# Editing a minibinder against a DUF72 protein

The target was a DUF72 domain-containing protein from Bacteroidota.

Target sequence: MDGKKFIGCSGYYYSYWKNRFYPEGTPAKDWLSYYAKVFKTVELNGTFYRTPRITTLQKYVAQTLSNFKFSAKMNRYITHVLRLKNCKTEIDNYLQLLQDGLSDKLANVLFQLPASFKFSTENLENILENVPHQSGSVIEFRDISWWTEEVYEAFKKAQLTFCNVDFPGLASHIVHTSNLFYLRMHGSPELFKSSYSTRELKIYAKHIPQDKDAFIYFNNTVYEAGYQNAQELIEILKAD

Starting binder sequence: MSTVAPEELNDLPDDEIFELFKREPEAVVAFLFGAPDLEVEEDKETGKVTATLTNPNTGEVATAEL

The two are predicted to dock like this:
Amino acid sequence: MDGKKFIGCSGYYYSYWKNRFYPEGTPAKDWLSYYAKVFKTVELNGTFYRTPRITTLQKYVAQTLSNFKFSAKMNRYITHVLRLKNCKTEIDNYLQLLQDGLSDKLANVLFQLPASFKFSTENLENILENVPHQSGSVIEFRDISWWTEEVYEAFKKAQLTFCNVDFPGLASHIVHTSNLFYLRMHGSPELFKSSYSTRELKIYAKHIPQDKDAFIYFNNTVYEAGYQNAQELIEILKAD
Amino acid sequence: MSTVAPEELNDLPDDEIFELFKREPEAVVAFLFGAPDLEVEEDKETGKVTATLTNPNTGEVATAEL
Repeated sequence: MDGKKFIGCSGYYYSYWKNRFYPEGTPAKDWLSYYAKVFKTVELNGTFYRTPRITTLQKYVAQTLSNFKFSAKMNRYITHVLRLKNCKTEIDNYLQLLQDGLSDKLANVLFQLPASFKFSTENLENILENVPHQSGSVIEFRDISWWTEEVYEAFKKAQLTFCNVDFPGLASHIVHTSNLFYLRMHGSPELFKSSYSTRELKIYAKHIPQDKDAFIYFNNTVYEAGYQNAQELIEILKAD
Repeated sequence: MSTVAPEELNDLPDDEIFELFKREPEAVVAFLFGAPDLEVEEDKETGKVTATLTNPNTGEVATAEL
């Protein structure tokens, strides 16, 4: 069975994209609806910094097509202050809000942890105890200590998704821990800025499993690279 | 145009984000977009886009043209 492939960007609201990605004369209030004609998914980042109003989430639903999917970045209080300790209620409440607002368009929630969140048995147990055991629970680490077979096996058992990344100083090999594939492309050598070549995109395309739903987000969004790379990856996958 | 990536702001306290908004509003808007303390409006007659940010700690309000 072939899985669905969702390729897009981390965020969509970039002033630099005015009159570049967004055609001349496109009002900023229409940017999400335009984005949704080009891409089938976006990774929401404002959710990291603040709890959104439900009406804001409902506007996102109204501005996108019926087959569009959202991933949402978990609130930084939970990941960066509480560090996933004793926060099951907070996580469940936030997930309920996202579900209520985004409905069937909510696909995944990204728990991005800081670089200071290093592997330990305690930190692993906090993940397992507090994060819902489902493939839509996606965990992104910023410390290399998490790339071990022990962690992969724990994630497989819990049905948690290990987020794959292209990020300086982290492992480049691809990890599979669930029925979901999730990849964040942050840009290299200039983090958040550099474009990926066609050759690099084709290498990544070969690692996208055909039998799993896949979400790939370009976070090299300072200039035009992110949306150009996302569109090119879509075309590479169609040619396969 | 701002060259600051939104993720570069991940670890900044709210007061510093608020002060950065005054200097780099486009980057902060991209970082915060969708948050209830940020309002973005377009003037229908001029096409000008303004952003208004409320400091959640102090209630202070800042406005910037994008």

All structures and all effects of edits described here were inferred by computational prediction, not measured.

## Round 1: D37Y

The starting design served as the first template, meaning the best design so far. D37Y replaced its loop residue Asp37, which lay against target Arg50 and formed a salt bridge with it.

Introducing D37Y was predicted to lower binding sharply. The variant could not be placed reliably on the target, possibly because neutral tyrosine could not preserve the charge pairing.

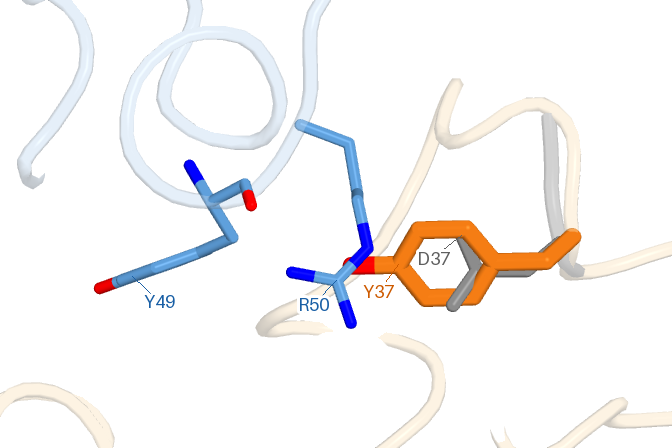
D37Y overlaid on the template's pose, with the old side chain in gray, the new one in orange, and target Tyr49 and Arg50 in blue. Here and below, any dashes link polar atoms that lie close in one sampled model; only those that persist from model to model count as bonds in the text.

## Round 2: A5V

A5V enlarged binder Ala5, a loop residue resting on target Phe192.

The template was expected to remain by far the better binder. No dependable arrangement of the complex emerged, but a plausible inference is that branched valine needed more room than this spot offered.

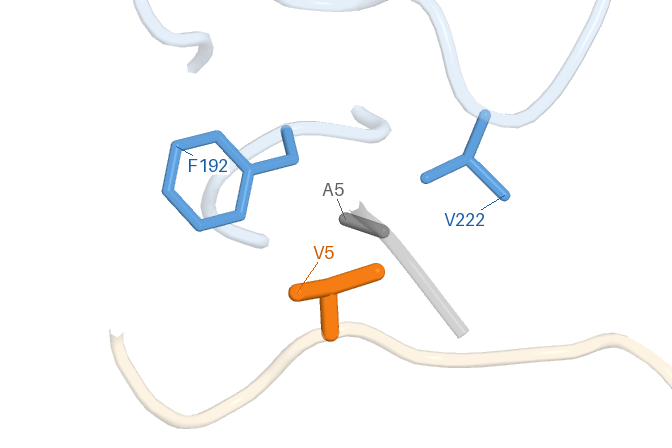
A5V beside target Phe192 and Val222.

## Round 3: E7Q

E7Q removed the charge from Glu7 in the binder's first helix. The glutamate had formed a salt bridge with target Arg142, touched Phe192 and hydrogen-bonded to Asn219.

The short version for E7Q: much better predicted binding, making this the new template. Gln7 gave up the salt bridge but nestled against target Phe192 and Asn219, hydrogen-bonding to Thr221 and to both the backbone and side chain of Asn219. An amide can donate hydrogen bonds as well as accept them, which may have suited this site better than a carboxylate. Elsewhere, binder Ile17 and Ala35 gained contact with target Tyr49, and binder Phe31 with target Phe48, while binder Asn10 lost its hydrogen bond to Tyr49.

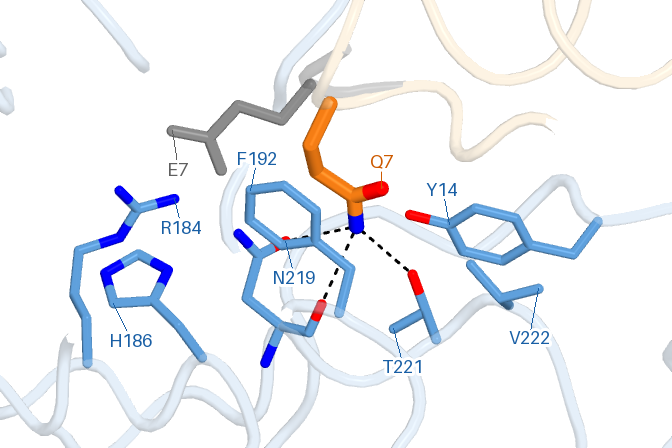
E7Q among target residues including Phe192, Asn219 and Thr221.

## Round 4: L32N

L32N put a polar side chain in the binder's third helix, where Leu32 had leaned on target Tyr49.

Introducing L32N weakened predicted binding greatly, and the edit was dropped. How the variant would sit was uncertain. Asparagine was probably a poor substitute for a hydrophobic surface against the aromatic ring, and it also favors helices less than leucine does.

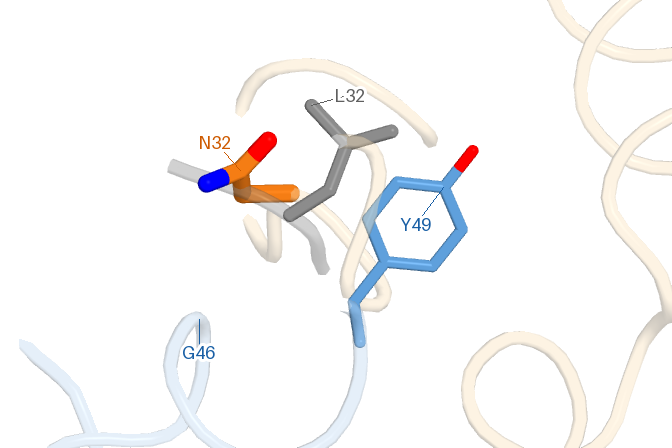
L32N superimposed on the template's pose, near target Gly46 and Tyr49.

## Round 5: D37H

D37H exchanged binder Asp37, the loop partner of target Arg50, for histidine.

With this edit made, the template was still predicted to be the far stronger binder. His37 touched Arg50 but formed no salt bridge, and binder Pro36 shifted its packing from target Arg53 to Arg50. Together with D37Y, this suggested that the position needed negative charge, although both replacements also added bulk.

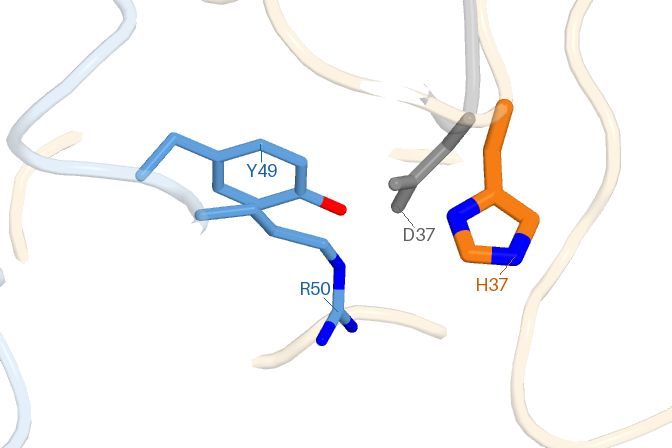
D37H with target Tyr49 and Arg50.

## Round 6: A30Y

A30Y placed a large aromatic ring in the binder's third helix, where the methyl group of Ala30 had met target Tyr14.

In short, A30Y meant much worse predicted binding. The prediction did not settle on a trustworthy complex. Alanine can allow a helix to approach its partner closely, and tyrosine may have blocked that approach.

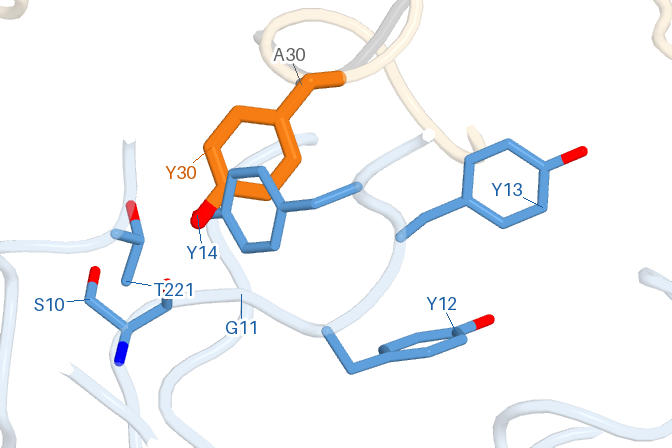
A30Y laid over the template's pose, with target residues including Tyr12, Tyr13 and Tyr14.

## Round 7: D14E

D14E lengthened Asp14, in the binder's second helix, by one methylene group. The aspartate had formed salt bridges with target Arg50 and Arg76.

Introducing D14E was computed to reduce binding, so aspartate stayed. Glu14 kept both salt bridges, and the contacts therefore did not explain the loss. One possibility is that the more flexible side chain cost more to hold in place.

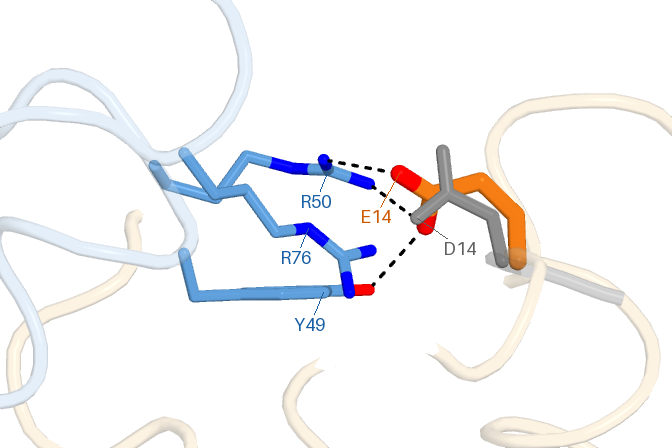
D14E near target Tyr49, Arg50 and Arg76.

## Round 8: Q7I

Q7I made binder position 7 hydrophobic. Gln7 had been touching target Phe192 and hydrogen-bonding to Asn219 and Thr221 from the first helix.

The template was predicted to outperform this variant by a wide margin. No reliable binding geometry was found. Isoleucine's side chain cannot form hydrogen bonds, so the earlier benefit of glutamine probably came from its amide and not merely from removing a charge.

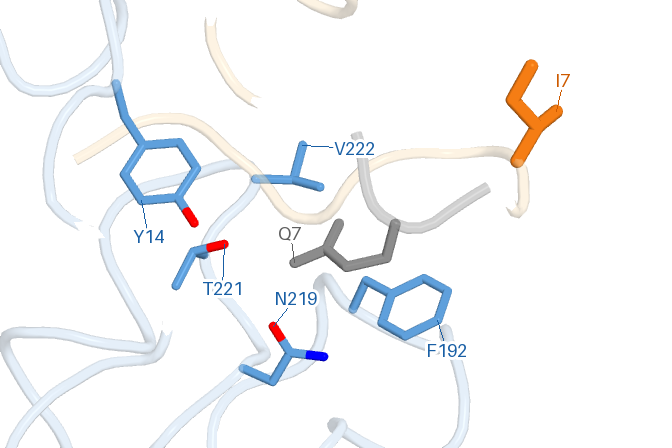
Q7I overlaid on the template's pose, near target Phe192, Asn219 and Thr221.

## Round 9: V49L

V49L extended Val49, a residue in the binder's second strand that only grazed target Tyr13.

The verdict on V49L: better modelled binding, and the template now carried E7Q/V49L. Leu49 reached target Ala28 and Trp31. Binder Gly47 also gained a backbone hydrogen bond to target Lys18, while binder Glu26 lost contact with target Ser15. The longer side chain seemed to cover a hydrophobic patch beyond valine's reach.

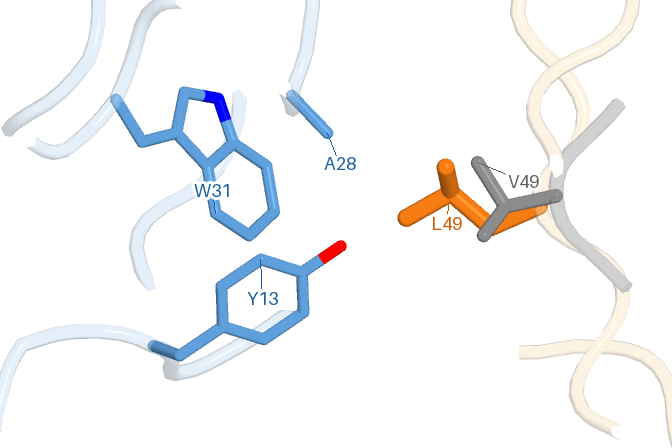
V49L with target Tyr13, Ala28 and Trp31.

## Round 10: N10S

N10S shortened Asn10 in the binder's first helix, which sat against target Phe48 and made a backbone hydrogen bond to Arg76.

Introducing N10S was predicted to leave binding about the same, and the template was retained. Ser10 preserved both interactions, although binder Leu49 lost touch with target Ala28. A bond made through the backbone need not depend on the side chain, which may explain the tolerance.

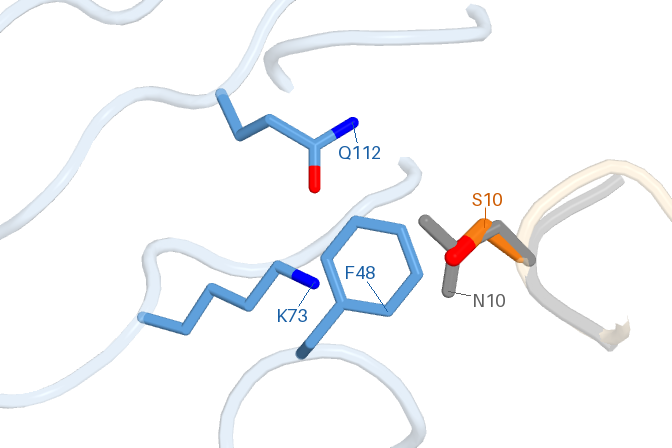
N10S beside target Phe48, Lys73 and Gln112.

## Round 11: A30L

A30L put leucine in place of binder Ala30, the third-helix residue facing target Tyr14.

Against this variant, the template was modelled as much the better binder. The variant's position on the target was unresolved. Since an aliphatic and an aromatic replacement had fared alike, limited space was the simplest interpretation.

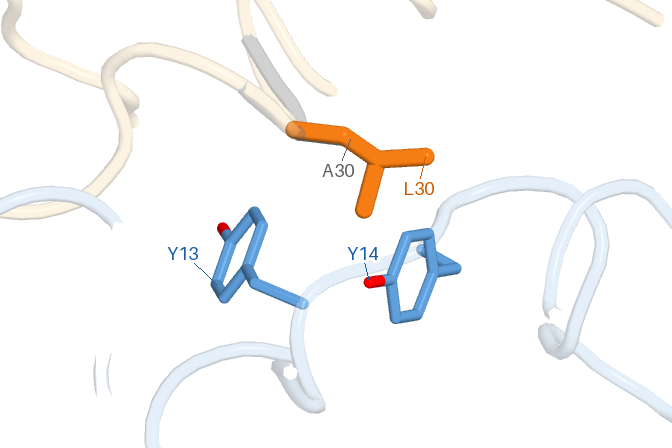
A30L superimposed on the template's pose, beside target Tyr13 and Tyr14.

## Round 12: F33L

F33L removed the ring of binder Phe33, a loop residue lying against target Tyr12 and Tyr13.

In brief, predicted binding was far weaker with F33L. Leu33 still touched both tyrosines, so its contact partners alone did not account for the drop. Leucine may have lacked the broad, flat face with which phenylalanine fits against other rings.

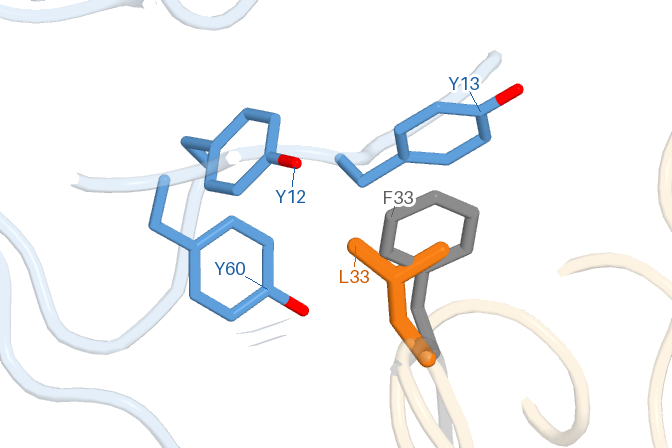
F33L among target Tyr12, Tyr13 and Tyr60.

## Round 13: N10E

N10E introduced a negative charge at binder Asn10, the first-helix residue that touched target Phe48 and shared a backbone hydrogen bond with Arg76.

Introducing N10E left predicted binding essentially unchanged, and it was not carried forward. Glu10 kept those contacts and added salt bridges to target Lys73 and Arg142, plus a hydrogen bond to Gln112. The cost of stripping water from charged groups may have offset the new interactions.

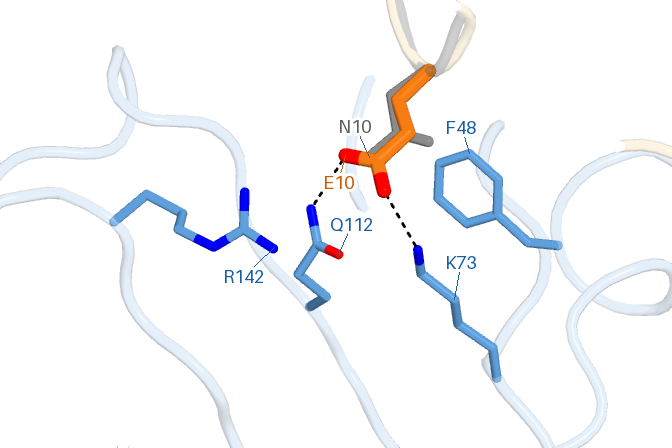
N10E with target Phe48, Lys73, Gln112 and Arg142.

## Round 14: F33P

F33P substituted proline for binder Phe33, the loop's contact with target Tyr12 and Tyr13.

The template was expected to bind far better than this variant, for which no convincing placement emerged. Like leucine, proline removed the aromatic ring, and its restricted backbone may also have distorted the loop.

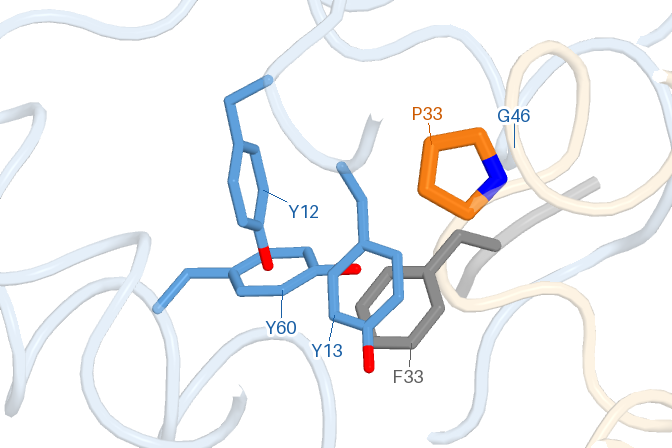
F33P laid over the template's pose, with target Tyr12, Tyr13, Gly46 and Tyr60.

## Round 15: F31A

F31A cut the side chain of binder Phe31 back to a methyl group. From the third helix, its ring had contacted target Phe48 and Tyr49.

The short version for F31A: better predicted binding, and the edit joined the template. Ala31 touched only Tyr49. That target tyrosine gained packing from binder Leu9 and hydrogen bonds with binder Asn10, including a backbone bond, while losing contact with binder Ala35. Removing the ring may have let the first helix settle more closely against it.

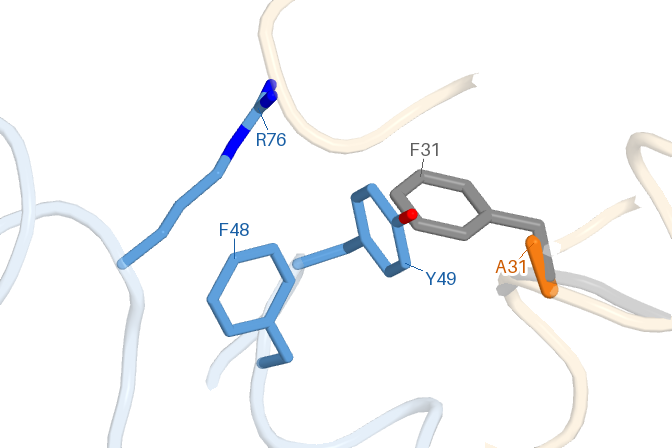
F31A near target Phe48, Tyr49 and Arg76.

## The final design

The best design carried E7Q/V49L/F31A. It was predicted to bind far better than the starting design, and its interface was modelled with confidence.

Final binder sequence: MSTVAPQELNDLPDDEIFELFKREPEAVVAALFGAPDLEVEEDKETGKLTATLTNPNTGEVATAEL

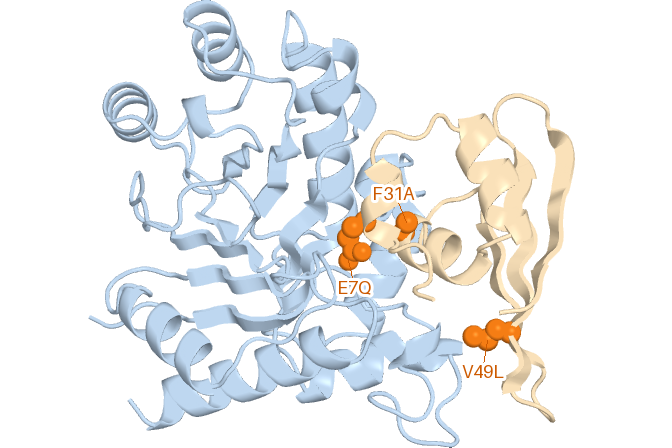
The whole final complex, with the target in pale blue, the binder in pale orange and the E7Q/V49L/F31A side chains as orange spheres.

## What this target wants from a binder

The predictions favored a close fit against the target's aromatic residues: an aromatic ring at binder position 33 for Tyr12 and Tyr13, and hydrophobic leucine at 32 for Tyr49. Small side chains were preferred at binder positions 5, 30 and 31, facing target Phe192, Tyr14 and Tyr49 respectively, whereas position 49 benefited from leucine's reach toward target Trp31.

Among polar contacts, they favored glutamine at binder position 7 for target Asn219 and Thr221, aspartate at 14 for Arg50 and Arg76, and aspartate at 37 for Arg50. Binder position 10 accepted asparagine, serine or glutamate about equally, though it was varied only before F31A.

The binder edits to avoid, according to the predictions, were adding bulk at 5 or 30, placing a charged or hydrophobic residue such as glutamate or isoleucine at 7, lengthening the acid at 14, making 32 polar, and giving up the ring at 33 or the negative charge at 37.